The target is gas vesicle synthesis protein GvpO from Haloquadratum walsbyi.

Target sequence: MSEENKHEGETETVADTETVEPIGIIEAQECAKTAAEELFDHDFKSVIKAETNDNNEWRAVIELVERRAVPDTQDIIGRYELNLTTTGNVAGYELLERYQRGDMKEEI

Starting binder: SERREERDFLRRMLRLFPSRAFLERVARMFEGMAAGTGPFATPDPSEEARRRKRREARFLRRYLEANQ

Backbone model:
Amino acid sequence: MSEENKHEGETETVADTETVEPIGIIEAQECAKTAAEELFDHDFKSVIKAETNDNNEWRAVIELVERRAVPDTQDIIGRYELNLTTTGNVAGYELLERYQRGDMKEEI
Amino acid sequence: SERREERDFLRRMLRLFPSRAFLERVARMFEGMAAGTGPFATPDPSEEARRRKRREARFLRRYLEANQ
């Protein structure tokens, strides 16, 4: 636990620094969706994987609809990796691949 | 107004990306998306989408310049 000491011309030391609990999978998915919507111009489709590493940092793989077509089996889907900190801030992002919806992608 | 849009956008971005270095990366990505360059540029962006990314990149650059 760390403590932030800040009281120049203000109140006494505040217990504003706390042990920050790692976010759970529901919040991680919400953070990933929000980040994707801010970063990319594509319609959010889904989170297809969300997992933590040994440091409780998140790897989320999401899908966005990058181009809509007729029929929709010809839609272009983009898969992106988002790396989140233990608290849900974005630490990285990467385009993994683009594929046509009708081609079905295997789990990555 | 644009000023209000800028403040709201920056509030959202700073909540997600608190690091200056990371925001610089995002600004470069947005500039590429607006120009149709780089790995994140869409194959067929609308003109509206390009204008939005150009505007958002401008907001980020103003913030970064003001907060060196």

Every structure and outcome here is a computed prediction, untested by experiment.

Problem: The binder's loop residue Phe40 nestles against target Phe40, Tyr80, Tyr93, Glu94 and Leu95. Can I mutate phenylalanine 40 to asparagine without losing binding?

Solution: No, predicted binding drops sharply. The binder finds no reliable placement, probably because a small polar side chain cannot cover this largely hydrophobic patch.

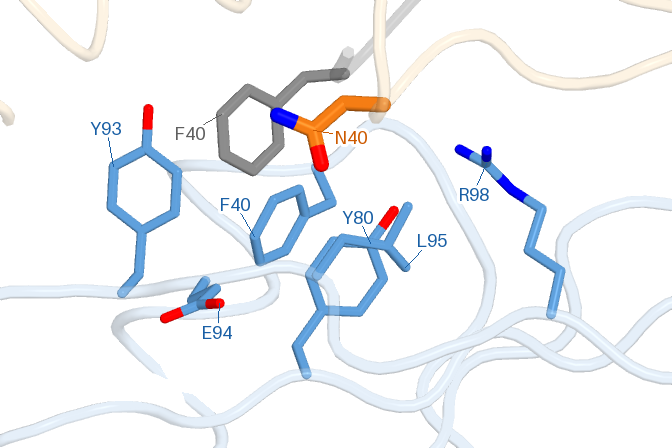
Phenylalanine 40 (gray) to asparagine (orange), with target Phe40, Tyr80, Tyr93 and Leu95 in blue. These views use one predicted model apiece and draw its polar contacts as dashes; a bond that most other predictions lack is treated as absent in the text.

Problem: Glu56, in the binder's third helix, has no consistent target contact. Is glutamate 56 to leucine predicted to be an improvement?

Solution: No, it is a step backward. The binding arrangement becomes uncertain, which the contacts do not explain.

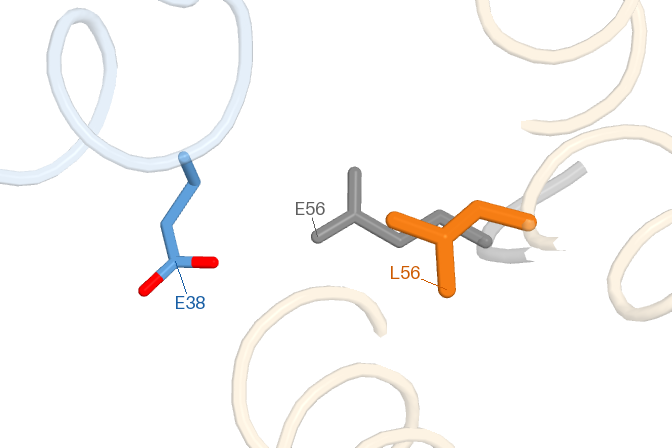
Glutamate 56 to leucine, with target Glu38.

Problem: Binder Phe40 lies against the target's aromatic patch. Is phenylalanine 40 to tyrosine expected to increase affinity?

Solution: Yes, a large increase is expected, making this variant the incumbent, the design to build on. The ring keeps most of its packing, and Tyr40 adds hydrogen bonds to target Leu95's backbone and, through its own backbone, to target Arg98. These likely anchor the loop.

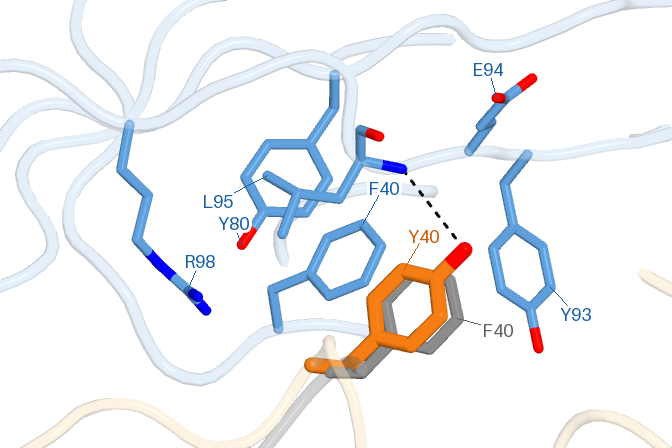
Phenylalanine 40 to tyrosine, with target Phe40, Tyr80, Tyr93, Leu95 and Arg98.

Problem: Lys53, in the binder's third helix, forms a salt bridge with target Asp41 and a hydrogen bond to target Leu39's backbone. Does lysine 53 to glycine at least match the incumbent?

Solution: No, it is predicted to fall far short. No convincing complex emerges, plausibly because glycine removes both links and loosens the helix.

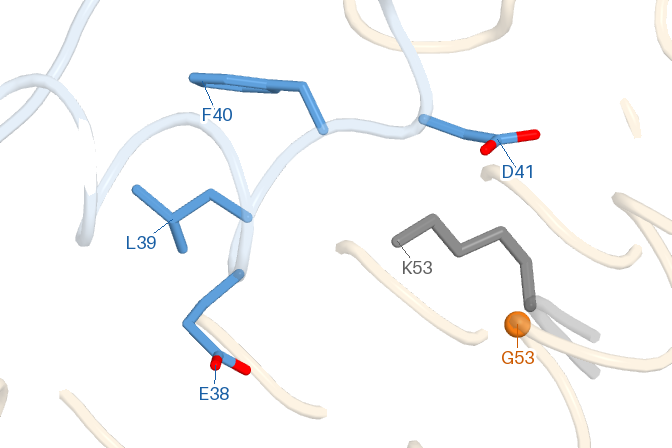
Lysine 53 to glycine, with target Leu39 and Asp41.

Problem: The backbone of binder loop residue Pro39 hydrogen-bonds to target Arg98. Is the binder improved by proline 39 to lysine?

Solution: It appears not; predicted binding is about the same, so proline stays. Lysine keeps that bond, pairs with target Glu94, and touches target Leu95 while bonding to its backbone. Losing proline's rigidity may offset these gains.

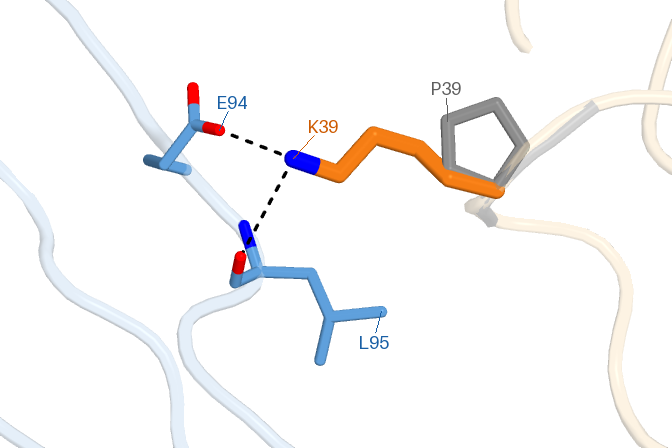
Proline 39 to lysine, with target Glu94 and Leu95.

Problem: Arg12, in the binder's first helix, rests against target Glu38 and forms a salt bridge with it. Would arginine 12 to methionine weaken binding?

Solution: Yes, the variant is predicted to bind less well. Methionine still touches Glu38, suggesting that the missing charge is what matters.

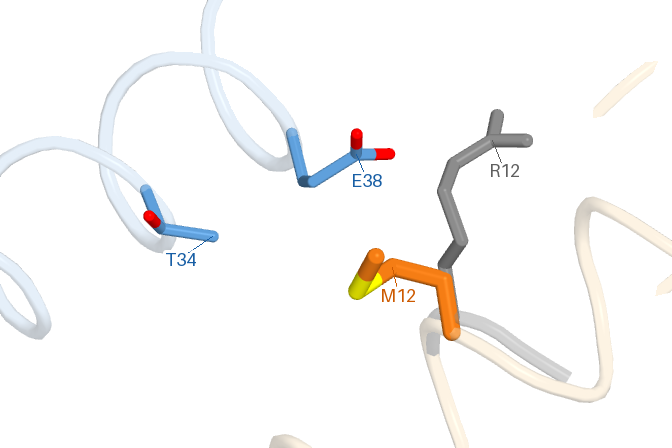
Arginine 12 to methionine, with target Thr34 and Glu38.

Problem: In the incumbent's second helix, Arg25 lies along target Tyr93 and hydrogen-bonds to its backbone. Can I safely order arginine 25 to phenylalanine?

Solution: No, predicted binding falls steeply. The binder's position becomes unclear, perhaps because a phenyl ring cannot supply that hydrogen bond.

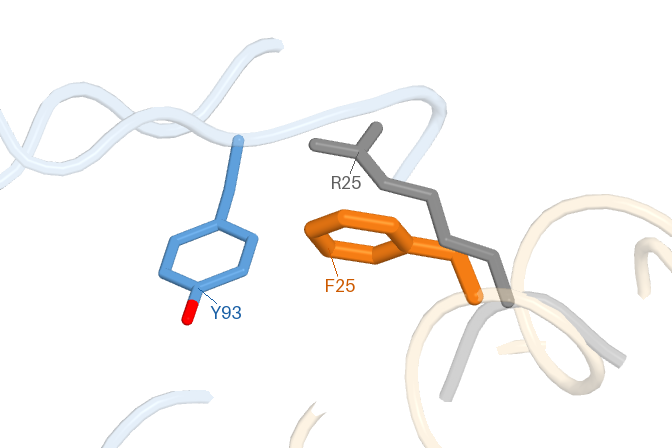
Arginine 25 to phenylalanine, with target Tyr93.

Problem: Binder loop residue Phe17 touches target Leu39 and Val90, while binder Arg25 holds target Tyr93. Is phenylalanine 17 to serine, together with arginine 25 to phenylalanine, predicted to beat the incumbent?

Solution: No, it is a large step backward, with no dependable binding arrangement. The mutation at 25 is very damaging alone, so serine's share is unknown.

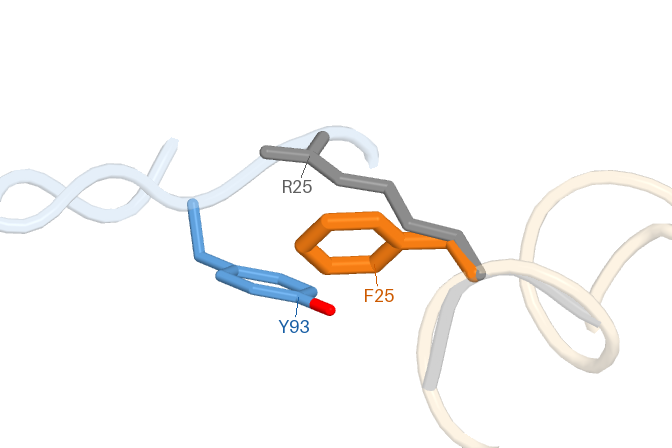
Arginine 25 to phenylalanine, with target Tyr93 and the variant overlaid on the earlier design's pose.

Problem: Binder loop residue Thr42 touches target His42 and Glu66, and binder Lys53 links to target Leu39 and Asp41. Should threonine 42 to asparagine plus lysine 53 to arginine increase affinity?

Solution: Yes, an increase is expected, and both join the incumbent. Asn42 touches only His42, while Arg53 keeps the salt bridge and bonds to the backbones of target Glu38, Leu39 and Phe40. Binder Met33 also reaches target Phe40. Arginine's several hydrogen bond donors may suit this stretch, but neither mutation is tested alone.

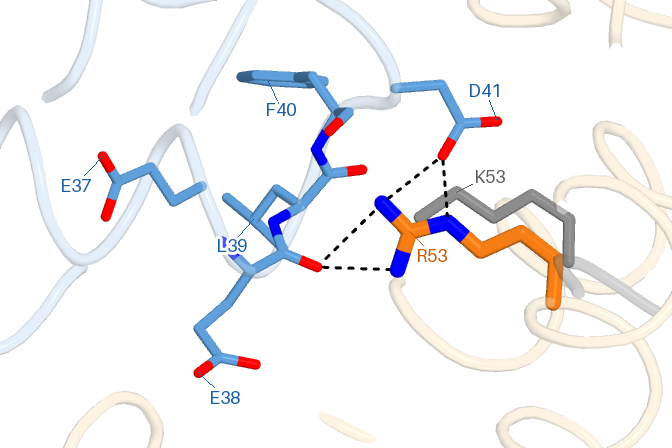
Lysine 53 to arginine, with target Glu38, Leu39, Phe40 and Asp41.

Problem: Met29, in the binder's second helix, fits among target Leu39, Phe40 and Tyr93. I need something as good as the incumbent. Does methionine 29 to phenylalanine clear that bar?

Solution: No, predicted binding falls far short. The variant has no trustworthy placement, suggesting that a rigid ring cannot fit where flexible methionine does.

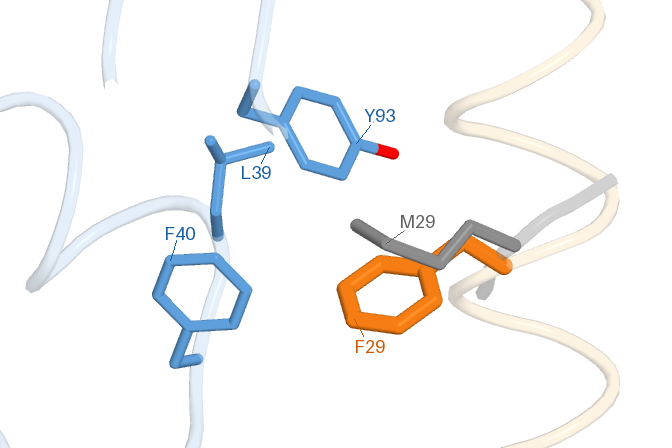
Methionine 29 to phenylalanine, with target Leu39, Phe40 and Tyr93.

Problem: Binder Arg25 bonds to target Tyr93's backbone, and binder Asn42 rests on target His42. Does arginine 25 to tyrosine with asparagine 42 to serine improve the binder?

Solution: It appears not; predicted binding worsens greatly. Tyr25 touches Tyr93 without the hydrogen bond, and Ser42 only grazes His42. Binder Phe22 also loses target Ala91, and binder Tyr40 its bond to target Leu95. Either mutation could contribute.

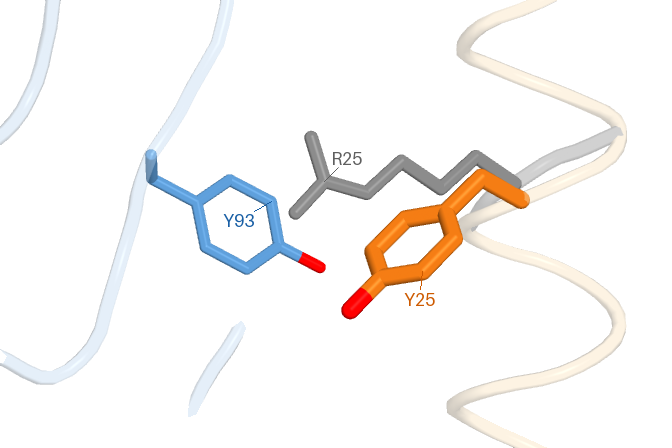
Arginine 25 to tyrosine, with target Tyr93.

Problem: Binder Arg12 pairs with target Glu38. Would the arginine 12 to leucine variant bind less well than the incumbent?

Solution: Yes, much less well, according to the prediction. Like methionine, leucine keeps the contact without the salt bridge, again pointing to the value of positive charge.

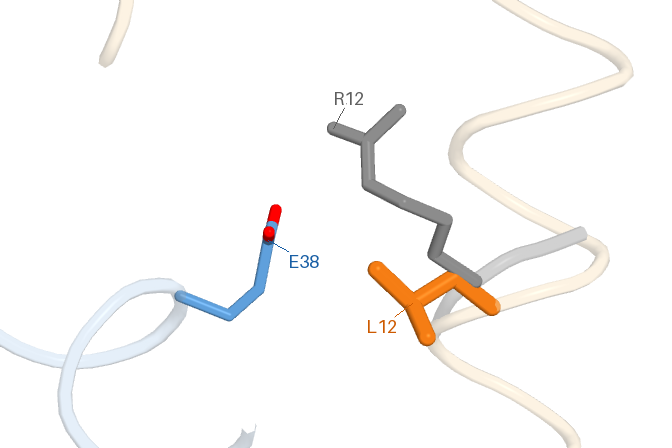
Arginine 12 to leucine, with target Glu38.

Problem: Leu16, in the binder's first helix, touches target Thr34 and Glu38 and shares a backbone hydrogen bond with target Val90. Can I mutate leucine 16 to alanine without losing binding?

Solution: No, binding is expected to drop. The backbone bond survives, but alanine seems too short to reach the target's helix.

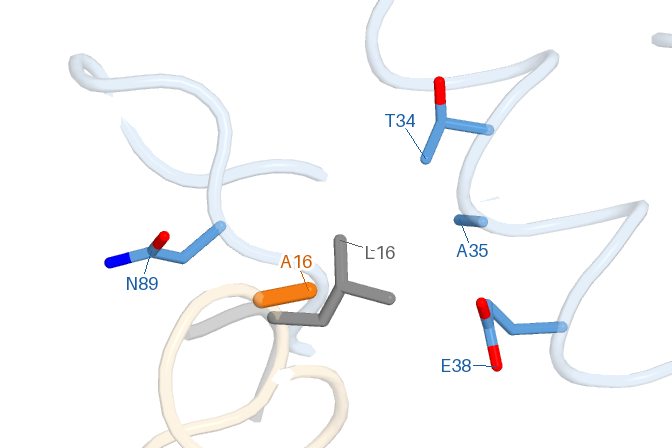
Leucine 16 to alanine, with target Thr34, Ala35 and Glu38.

Problem: Phe22, in the binder's second helix, spans target Val90, Ala91, Gly92 and Tyr93. Is phenylalanine 22 to valine predicted to improve on the incumbent?

Solution: Yes, it is an improvement, and it is carried forward. Valine touches only Ala91, but binder Leu16 now meets target Ala35, and binder Val26 meets target Tyr93. The smaller side chain may let its neighbors settle closer.

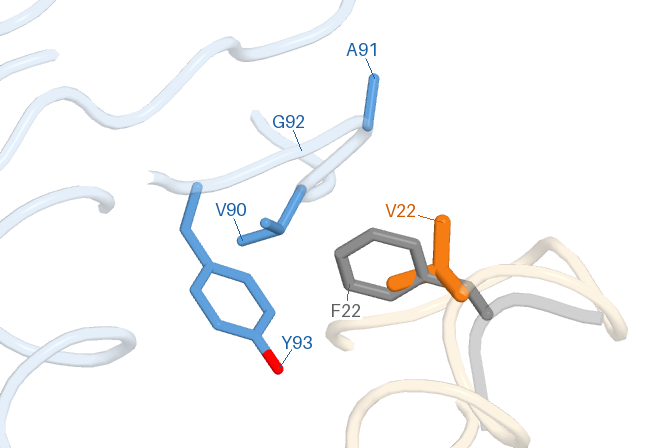
Phenylalanine 22 to valine, with target Val90, Ala91, Gly92 and Tyr93.

Problem: Binder Met29 contacts target Leu39, Phe40 and Tyr93. Is methionine 29 to isoleucine expected to raise affinity?

Solution: No; a large decrease is expected. Isoleucine reaches only Tyr93, and binder Arg25 loses a salt bridge with target Glu94. Since phenylalanine also fares badly, the site probably needs methionine's slender reach.

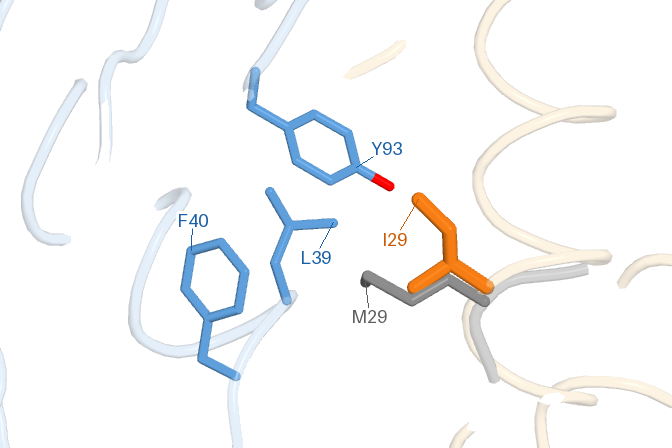
Methionine 29 to isoleucine, with target Leu39, Phe40 and Tyr93.

Problem: Arg15, in the binder's first helix, bonds through its backbone to target Asn89, and Phe30, in the second, touches target Leu39. Does arginine 15 to glutamine plus phenylalanine 30 to tyrosine measure up to the incumbent?

Solution: Yes, it roughly matches in predicted binding, though neither mutation is kept. Both contacts persist, Tyr30 bonds to target Glu38's backbone, and binder Met13 reaches that glutamate. However, binder Arg12 loses its packing there and binder Glu56 brings a like charge close, possibly canceling the gains.

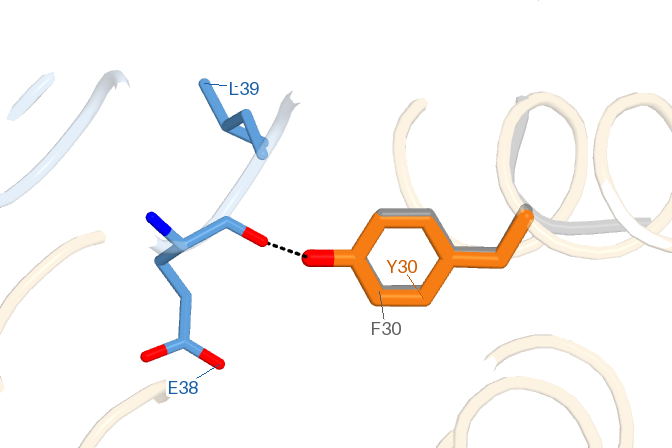
Phenylalanine 30 to tyrosine, with target Glu38 and Leu39.

Problem: Binder Asn42 leans on target His42. Is the binder improved by asparagine 42 to aspartate?

Solution: It appears not; predicted binding hardly changes, and asparagine stays. Aspartate only brushes His42, and binder Met33 loses target Phe40, suggesting that these contacts matter little.

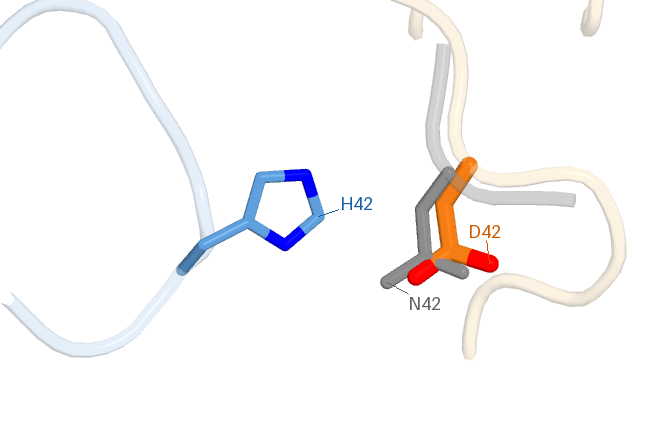
Asparagine 42 to aspartate, with target His42.

The best design overall combines phenylalanine 22 to valine, phenylalanine 40 to tyrosine, threonine 42 to asparagine and lysine 53 to arginine. It is predicted to bind far better than the starting binder, with a confidently modeled interface.

Final binder: SERREERDFLRRMLRLFPSRAVLERVARMFEGMAAGTGPYANPDPSEEARRRRRREARFLRRYLEANQ

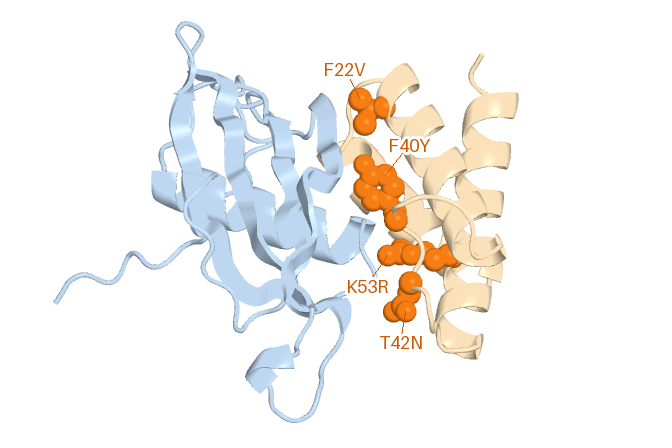
The final complex, with the target pale blue, the binder pale orange and the mutated side chains as orange spheres.

Against GvpO, the predictions favor well-fitted hydrophobic side chains supported by hydrogen bonds to the target's backbone. Binder position 40 does best with tyrosine, which covers the aromatic patch and bonds to target Leu95. Position 29 favors flexible methionine among target Leu39, Phe40 and Tyr93, position 16 favors leucine against the target's helix, and position 22 prefers compact valine to phenylalanine.

They also favor arginine at binder positions 12, 25 and 53, facing target Glu38, Glu94 and Asp41 respectively, although the advantage over lysine at 53 appears only alongside binder Asn42. They argue against removing those charges, putting a ring or branch at 29, shrinking 16 or 40, or replacing binder Glu56 with leucine. Extra contacts alone, such as those from lysine at 39, do not guarantee better predicted binding.